Client: The target is a SecDF P1 head subdomain domain-containing protein from Paracoccus, possibly just one domain of it: MSLIRPIIAGAMTLLALVSPAMAETLNLRVTGGQISDSGDTLNVELARQSQRDFATFTQLHVGQRMAIMLDDKVLISPMLRGPIFASSGQLSLPLLLSPEEVVALRDRLGSGKLFLRVTAPAQ

The starting nanobody, numbered sequentially like the target, is: QVQLVESGGGLVQAGGSLRLSCAASGIYFDYYFMAWYRQDPGKQRALVARIGDERHIIYDDSVKGRFTISRDNAKNTVHLQMNSLKPEDTAVYYCNAFNIFSGTDYWGQGTQVTVSS

Modelled complex:
């Protein structure tokens, strides 16, 4: 007389399948700025429309991690807690650049044609 | 109201170690550069270390290889691990938080570090 033991079905942990993440991108127009004497901080002034666009973008992406980029380098990547109003019209961003890259960036700031790129996952 | 509270200072012999901590309240840490400054009697505060995220760290040359700054955004704390301490490291150490979007900063009250020979 054999007892049939119940087979304990293992819990299948289903990892959520996610579609490839789409990134949304915003370009911020820089109207002025300077690099600190040590070369470790980029202070920029944003065009007024870019200030409004940044507030809207950050509100739309609350709860997500945003990246602020110079060219293809991520300067900072905060988790968004609410809309960001650059109330002074200025941002202070960390730099980790070579001395040659700092010189080149100073020249670009003087030209008035610098953009920052902001990215967040698509909603 | 924003508050930064330093702890972990004290008296230590040369070659010893201390770990400074700064507990922040009233701010969202991700929006801030966090830093440690020192002040010698009769001098202005000088940057010791600054951290944006773990890839954007700056040290004063005199402390490179001996001090390590770190931050824990979940606990709203920043730390300074101070190893191989020397008498010239004797100073009041201040925590600083700088808002990258508003340009506002905040300071702690300071903690004394004294290194005896």

Consultant: Every structure and change in binding I describe is computed rather than measured.

Client: The binder's Asp30, in CDR1, hydrogen-bonds to the backbone of target Met79. Is binding up, down or flat after D30V?

Consultant: Down, in the prediction. No reliable bound structure emerges. Valine's side chain cannot hydrogen-bond, which probably costs the loop an anchor.

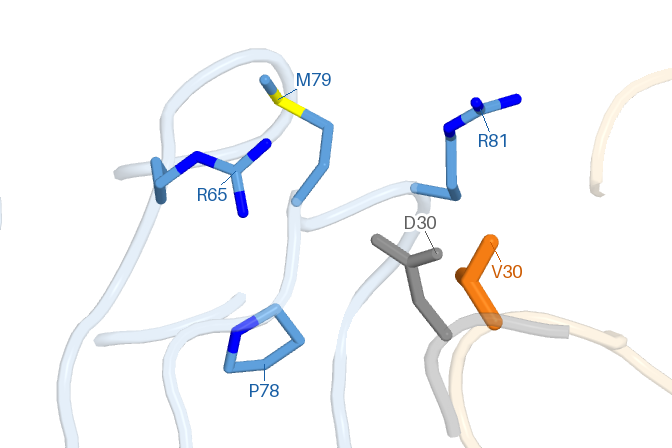
D30V near target Arg65, Pro78, Met79 and Arg81, with the old side chain gray, the new one orange and the target's residues blue. Each close-up shows one of several predicted models, with close polar atoms joined by dashes; the discussion ignores those that don't recur across predictions.

Client: Take D30E instead, along with D105N in CDR3, where Asp105 has no lasting target contact. Harmful or helpful?

Consultant: Predicted helpful, so this becomes the reference. Glu30 keeps the Met79 bond and adds a salt bridge to target Arg65, while binder Phe101 picks up target Ile76. Asn105 stays out of contact. Glutamate's longer reach is a plausible cause, but the two mutations aren't separated.

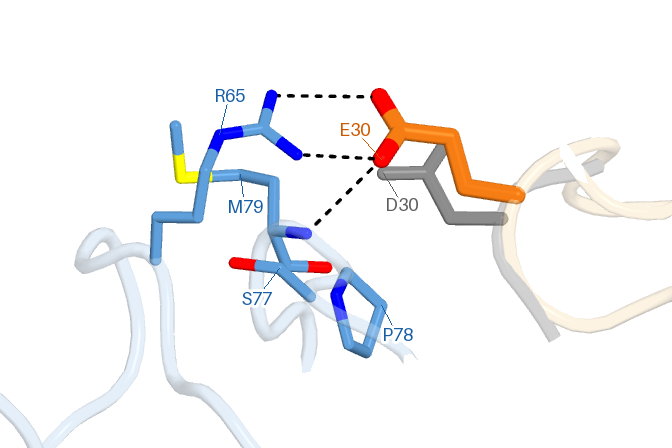
D30E beside target Arg65, Ser77, Pro78 and Met79.

Client: Our Ile100, in CDR3, rests against target Ile76 and shares a backbone hydrogen bond with target Ser92. Which binds more tightly, the I100L variant or the reference?

Consultant: They look equivalent in the model, so Ile100 stays. Leucine preserves both contacts, though binder Phe33 loses target Leu93. A similarly sized hydrophobic side chain apparently serves as well.

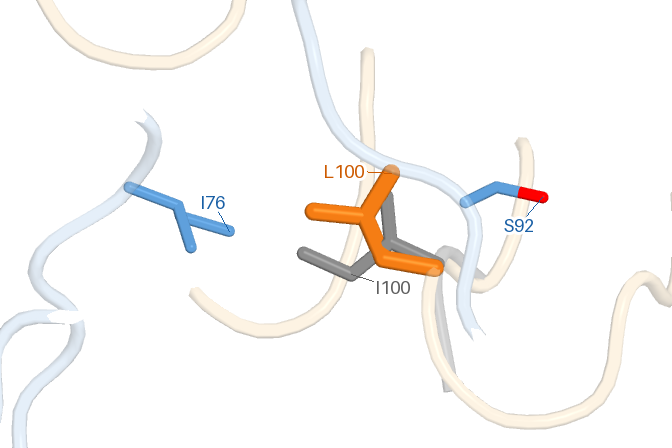
I100L with target Ile76 and Ser92.

Client: Our Tyr31, in CDR1, lies against target Pro78 and Ile84 and hydrogen-bonds to the target's Arg81 backbone. Is Y31N neutral?

Consultant: No, it's predicted to be strongly detrimental, with no dependable placement on the target. Asparagine can hydrogen-bond, but likely lacks the reach and nonpolar surface of the ring.

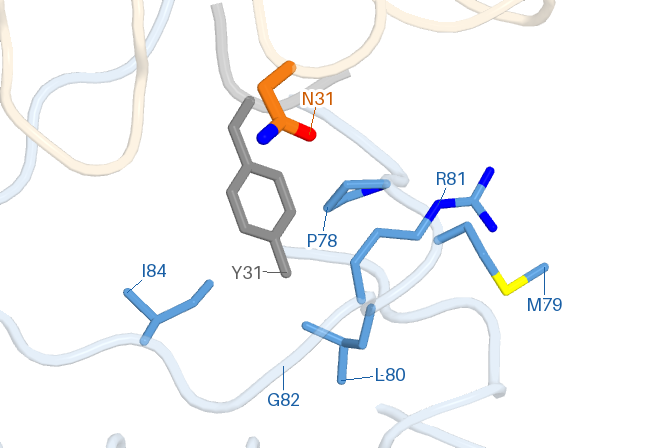
Y31N against the target's Pro78 to Gly82 stretch and Ile84.

Client: Does Y31S, replacing that same tyrosine, impair binding?

Consultant: Yes, predicted binding is severely impaired, and the complex is again uncertain. A hydroxyl alone seems insufficient without the ring that positions it and packs against the target.

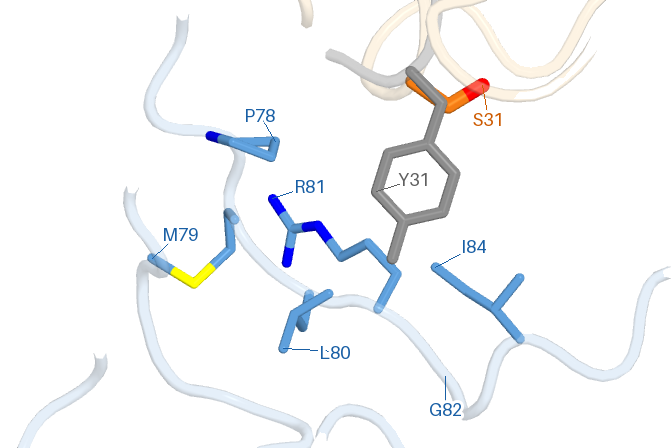
Y31S near target Pro78, Arg81 and Ile84.

Client: Our Arg55, in CDR2, only grazes target Val74 and Leu96. Which way does binding go with R55P?

Consultant: Sharply up, by prediction, giving a new reference. Pro55 just brushes Leu96, and binder Arg50 loses its salt bridge to target Asp40, so the contacts don't explain the gain. Proline may stiffen the loop in a favorable shape.

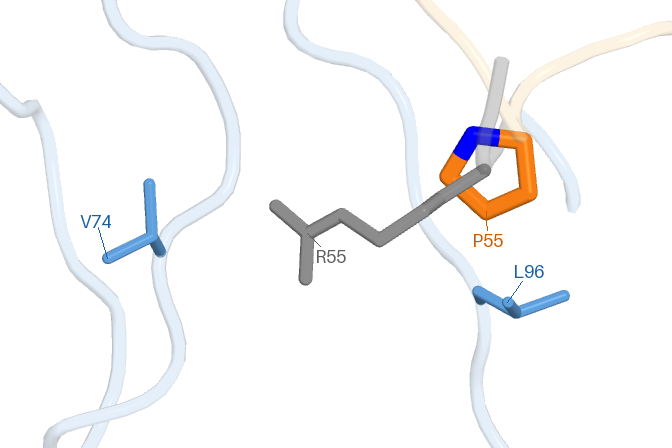
R55P with target Val74 and Leu96.

Client: Now I100G with S102F. Our Ile100 has its contacts with target Ile76 and Ser92, and our Ser102 skims target Ser88. Does the pair help or harm?

Consultant: It's expected to do great harm and is dropped. The model cannot settle on a binding mode. Glycine may remove packing and loosen CDR3, or phenylalanine may crowd the site; neither can be blamed alone.

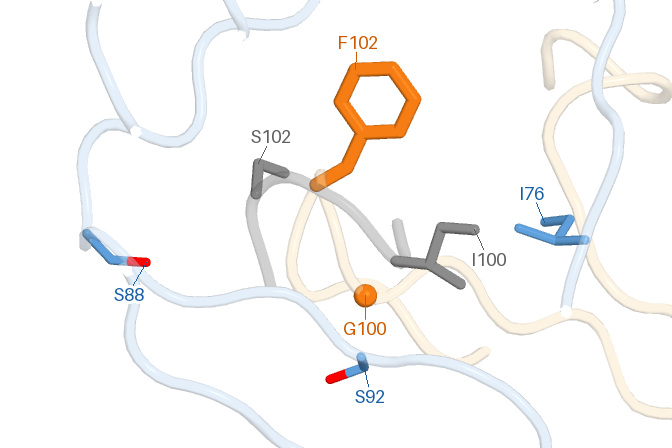
S102F and I100G near target Ile76, Ser88 and Ser92.

Client: Our Gly103, in CDR3, makes no consistent target contact. Between the G103L variant and the reference, which binds better?

Consultant: The variant, computationally, and it is carried forward. Leu103 settles against Gln90 and Leu91 on a target strand. That packing may contribute, as may simply replacing a flexible glycine.

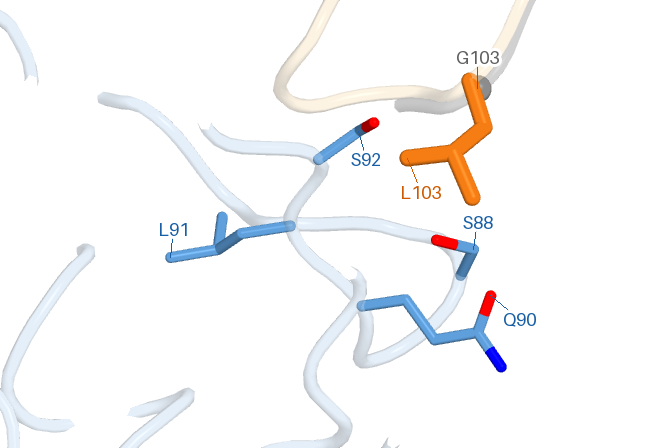
G103L beside target Ser88, Gln90, Leu91 and Ser92.

Client: Our Phe33, in CDR1, covers target Ser92, Leu93 and Pro94. Our Phe101 nestles among target Phe54, Met66, Ile68, Ile84 and Leu91. Is F33I with F101W a neutral change?

Consultant: No, it's highly detrimental in the prediction, and no credible complex forms. Isoleucine may cover too little of the strand, or tryptophan may overfill the hydrophobic pocket. Both phenylalanines stay.

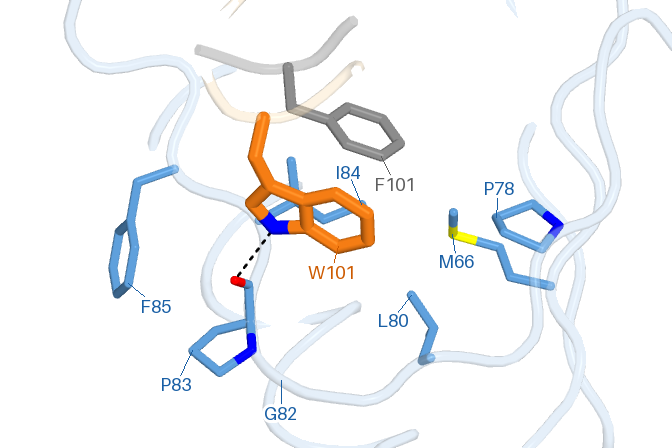
F101W among target Met66, Pro78, Leu80, Ile84 and Phe85.

Client: Our Gly52, in CDR2, has no stable contact with the target. Does G52A weaken binding?

Consultant: No, it improves predicted binding and joins the reference. The new methyl meets target Pro94, plausibly filling a small gap. Binder Tyr31 gains target Leu80 and a hydrogen bond to the Gly82 backbone, and binder His56 gains target Leu96. Meanwhile, binder Tyr28 and Leu103 let go of target Met79 and Leu91, respectively.

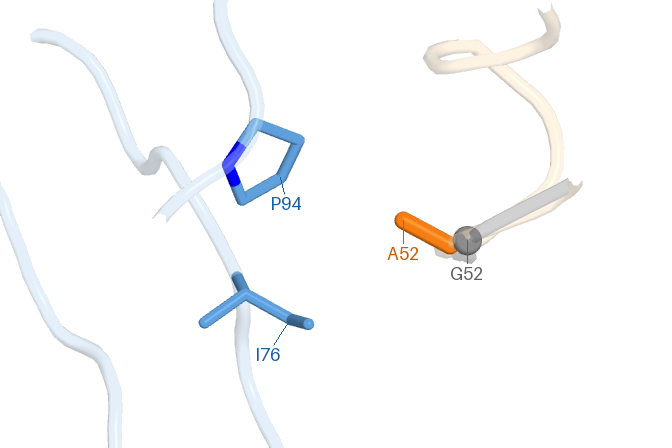
G52A near target Ile76 and Pro94.

Client: Our neighboring Asp53 lightly touches target Leu75 and Ile76. Up, down or flat for D53W?

Consultant: Down, as modelled. Trp53 merely grazes target Arg65. Binder Glu54 and Tyr28 gain contacts, but binder Tyr31 loses target Leu80 and Gly82, and binder His56 loses target Leu95. The bulky ring may shift the loops while burying little of itself.

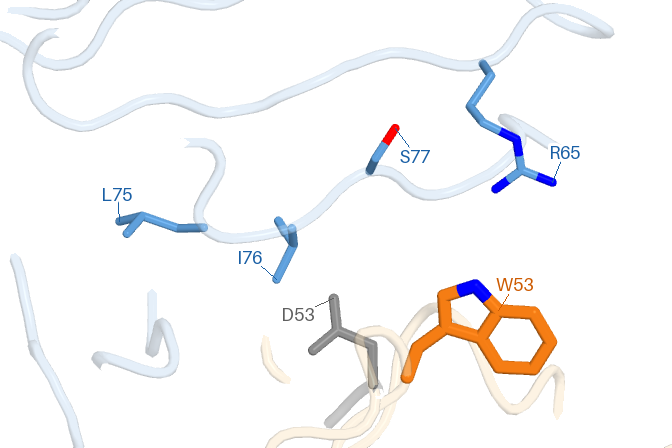
D53W with target Arg65, Leu75, Ile76 and Ser77.

Client: Our Arg50, in CDR2, hydrogen-bonds to target Thr41. Is R50F helpful or harmful?

Consultant: Very harmful, the prediction says. Phe50 finds no lasting partner, and binder Ile100 slips off target Ile76. This polar patch seems to need a long hydrogen-bond donor, even without the Asp40 salt bridge.

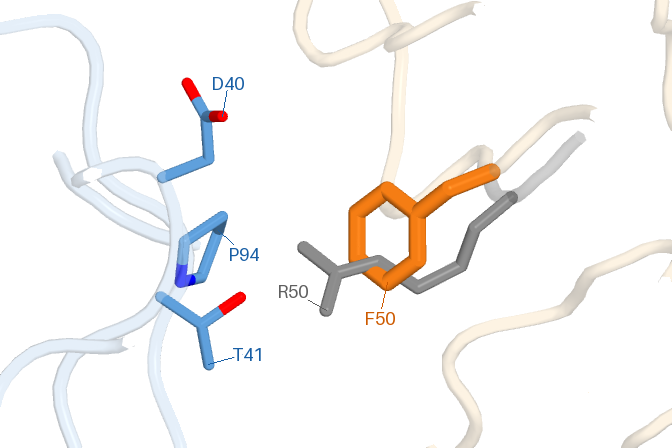
R50F near target Asp40, Thr41 and Pro94.

Client: Consider F33L alone, replacing our ring over target Ser92, Leu93 and Pro94. Is the variant or the reference tighter?

Consultant: The reference is predicted to be tighter. Leu33 retains only Pro94, and a new hydrogen bond from binder Arg50 to the target's Asp40 backbone doesn't compensate. Leucine probably can't span the strand as the flat ring does.

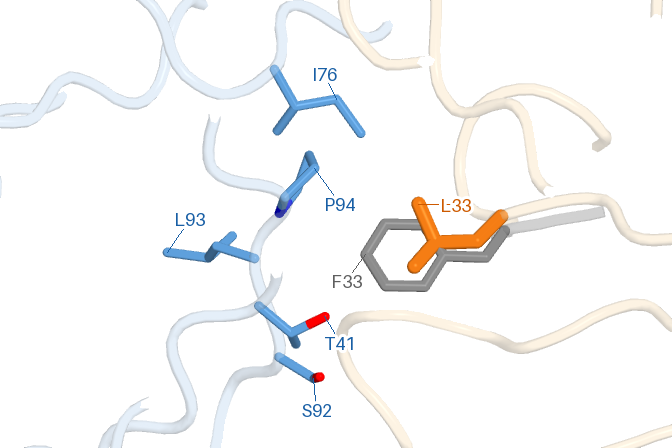
F33L beside target Ser92, Leu93 and Pro94.

Client: Our Ala52 touches target Pro94, and our Ile100 packs against target Ile76 and Ser92, with its backbone bond to the latter. Is A52L plus I100L neutral?

Consultant: No, the computed effect is detrimental. Leu52 reaches both Ile76 and Pro94, and Leu100 keeps Ile76 and the backbone bond. Despite some gains elsewhere, binder Glu30, Tyr31 and Phe33 lose target Pro78, Leu80 and Leu93, respectively. I suspect excess bulk at 52, though I100L was neutral only on an earlier reference.

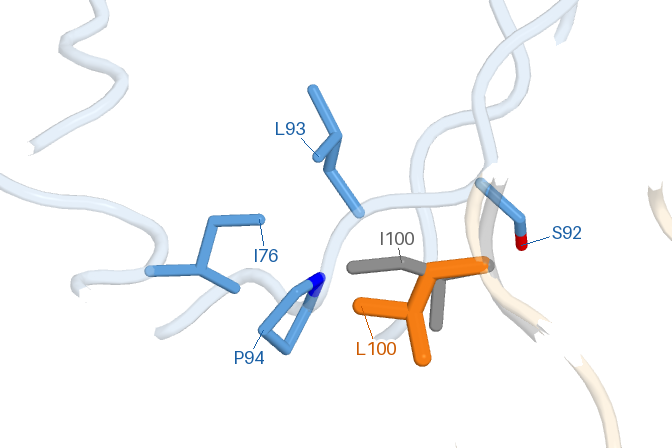
I100L with target Ile76, Ser92, Leu93 and Pro94.

Client: What about F33V with F101A, replacing our rings on the target's Ser92 to Pro94 strand and in its Phe54 pocket? Is binding impaired?

Consultant: Yes, heavily, according to the model, which gives no trustworthy structure. Both mutations remove hydrophobic surface, likely leaving gaps, but their shares of the loss are unknown.

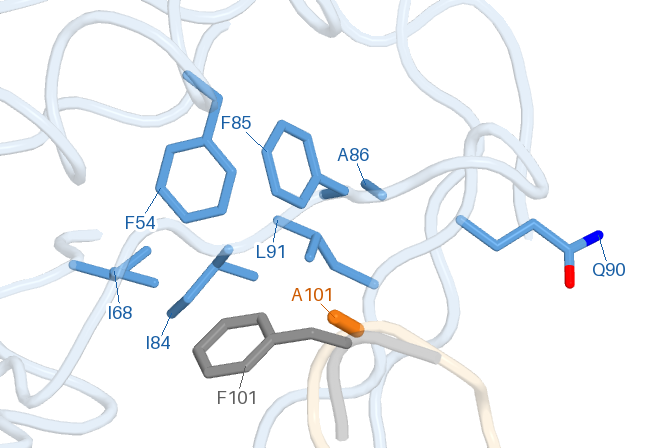
F101A among target Phe54, Ile68, Ile84 and Leu91.

Client: Our Leu103 now leans on target Ser88 and Gln90. Where does L103P take binding?

Consultant: The prediction is flat, so leucine stays. Pro103 makes only glancing contact with those residues. That suggests the earlier gain owed more to restraining the loop than to leucine's packing.

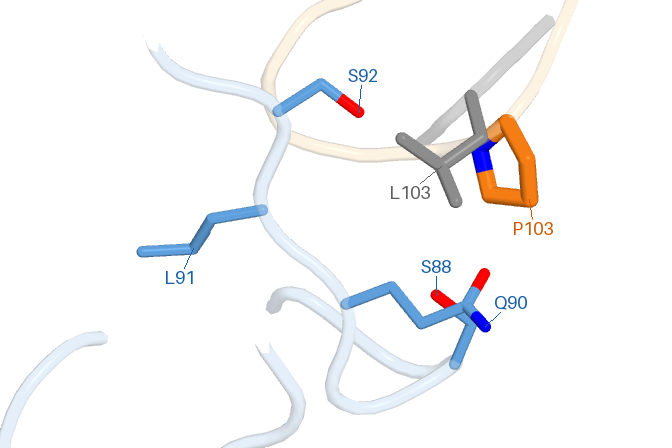
L103P near target Ser88, Gln90, Leu91 and Ser92.

Client: Does F33W, enlarging our ring on target Ser92, Leu93 and Pro94, harm or help?

Consultant: It's predicted to harm greatly. Trp33 keeps those contacts and adds target Thr41, yet binder His56 loses target Leu96 and binder Phe101 loses target Ile68. The larger ring may wedge the surfaces apart.

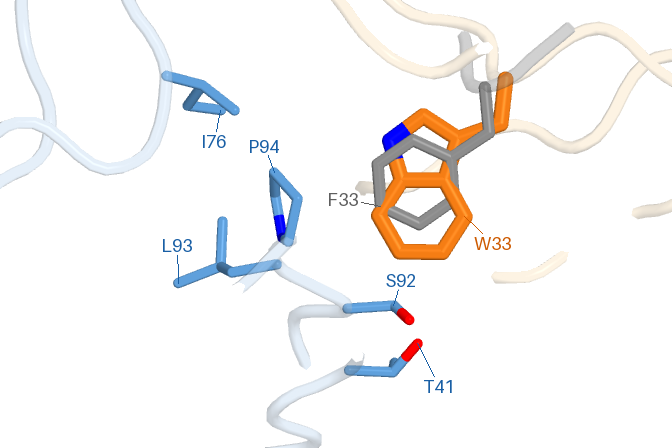
F33W with target Thr41, Ser92, Leu93 and Pro94.

Client: Our Tyr31 now packs against target Pro78, Leu80 and Ile84 and bonds to the backbones of target Arg81 and Gly82. How does the Y31N variant compare with this reference?

Consultant: The reference is far tighter in the prediction. The variant again lacks a convincing bound structure, so the gains elsewhere apparently can't replace this tyrosine.

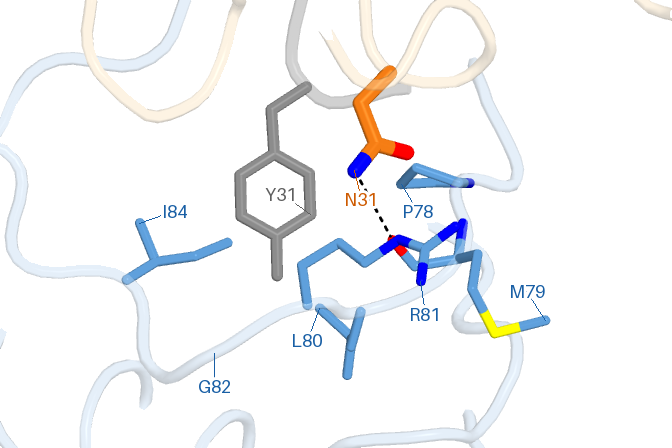
Y31N near target Pro78, Leu80, Arg81, Gly82 and Ile84.

Client: Which design is best overall?

Consultant: The one carrying D30E, G52A, R55P, G103L and D105N. It has a confidently modelled interface and is predicted to bind far better than the start. Its sequence is: QVQLVESGGGLVQAGGSLRLSCAASGIYFEYYFMAWYRQDPGKQRALVARIADEPHIIYDDSVKGRFTISRDNAKNTVHLQMNSLKPEDTAVYYCNAFNIFSLTNYWGQGTQVTVSS

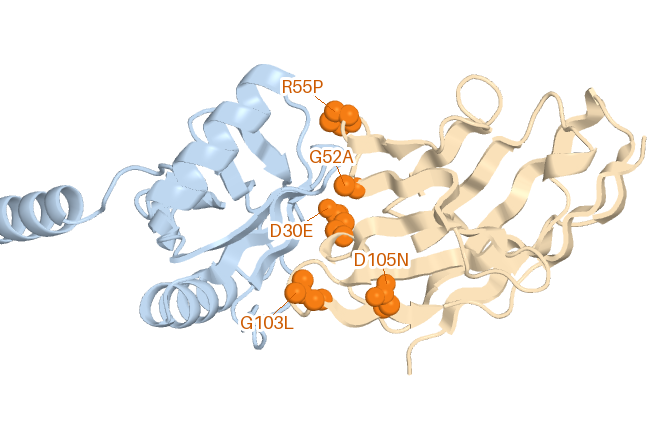
The whole final complex, with the target pale blue, the binder pale orange and the side chains that differ from the start as orange spheres.

Client: So what does this target want from a binder?

Consultant: The predictions favor three well-fitted aromatics on the binder: Tyr31 against the target's Pro78 to Ile84 loop, Phe33 across its Ser92 to Pro94 strand, and Phe101 in the pocket around its Phe54, though Phe101 never changes alone. Binder position 100 suits isoleucine or leucine, with its backbone paired to target Ser92.

For polar contacts, they favor Glu30 reaching target Arg65 and Met79, and Arg50 reaching target Thr41. In the binder's loops, they prefer alanine at 52, proline at 55, and leucine or proline over glycine at 103.

They disfavor valine at binder position 30, small polar residues at 31, shrinking or enlarging Phe33, and bulky hydrophobics at 50, 53 and probably 52. Extra contacts appear to help only when the main anchors stay seated.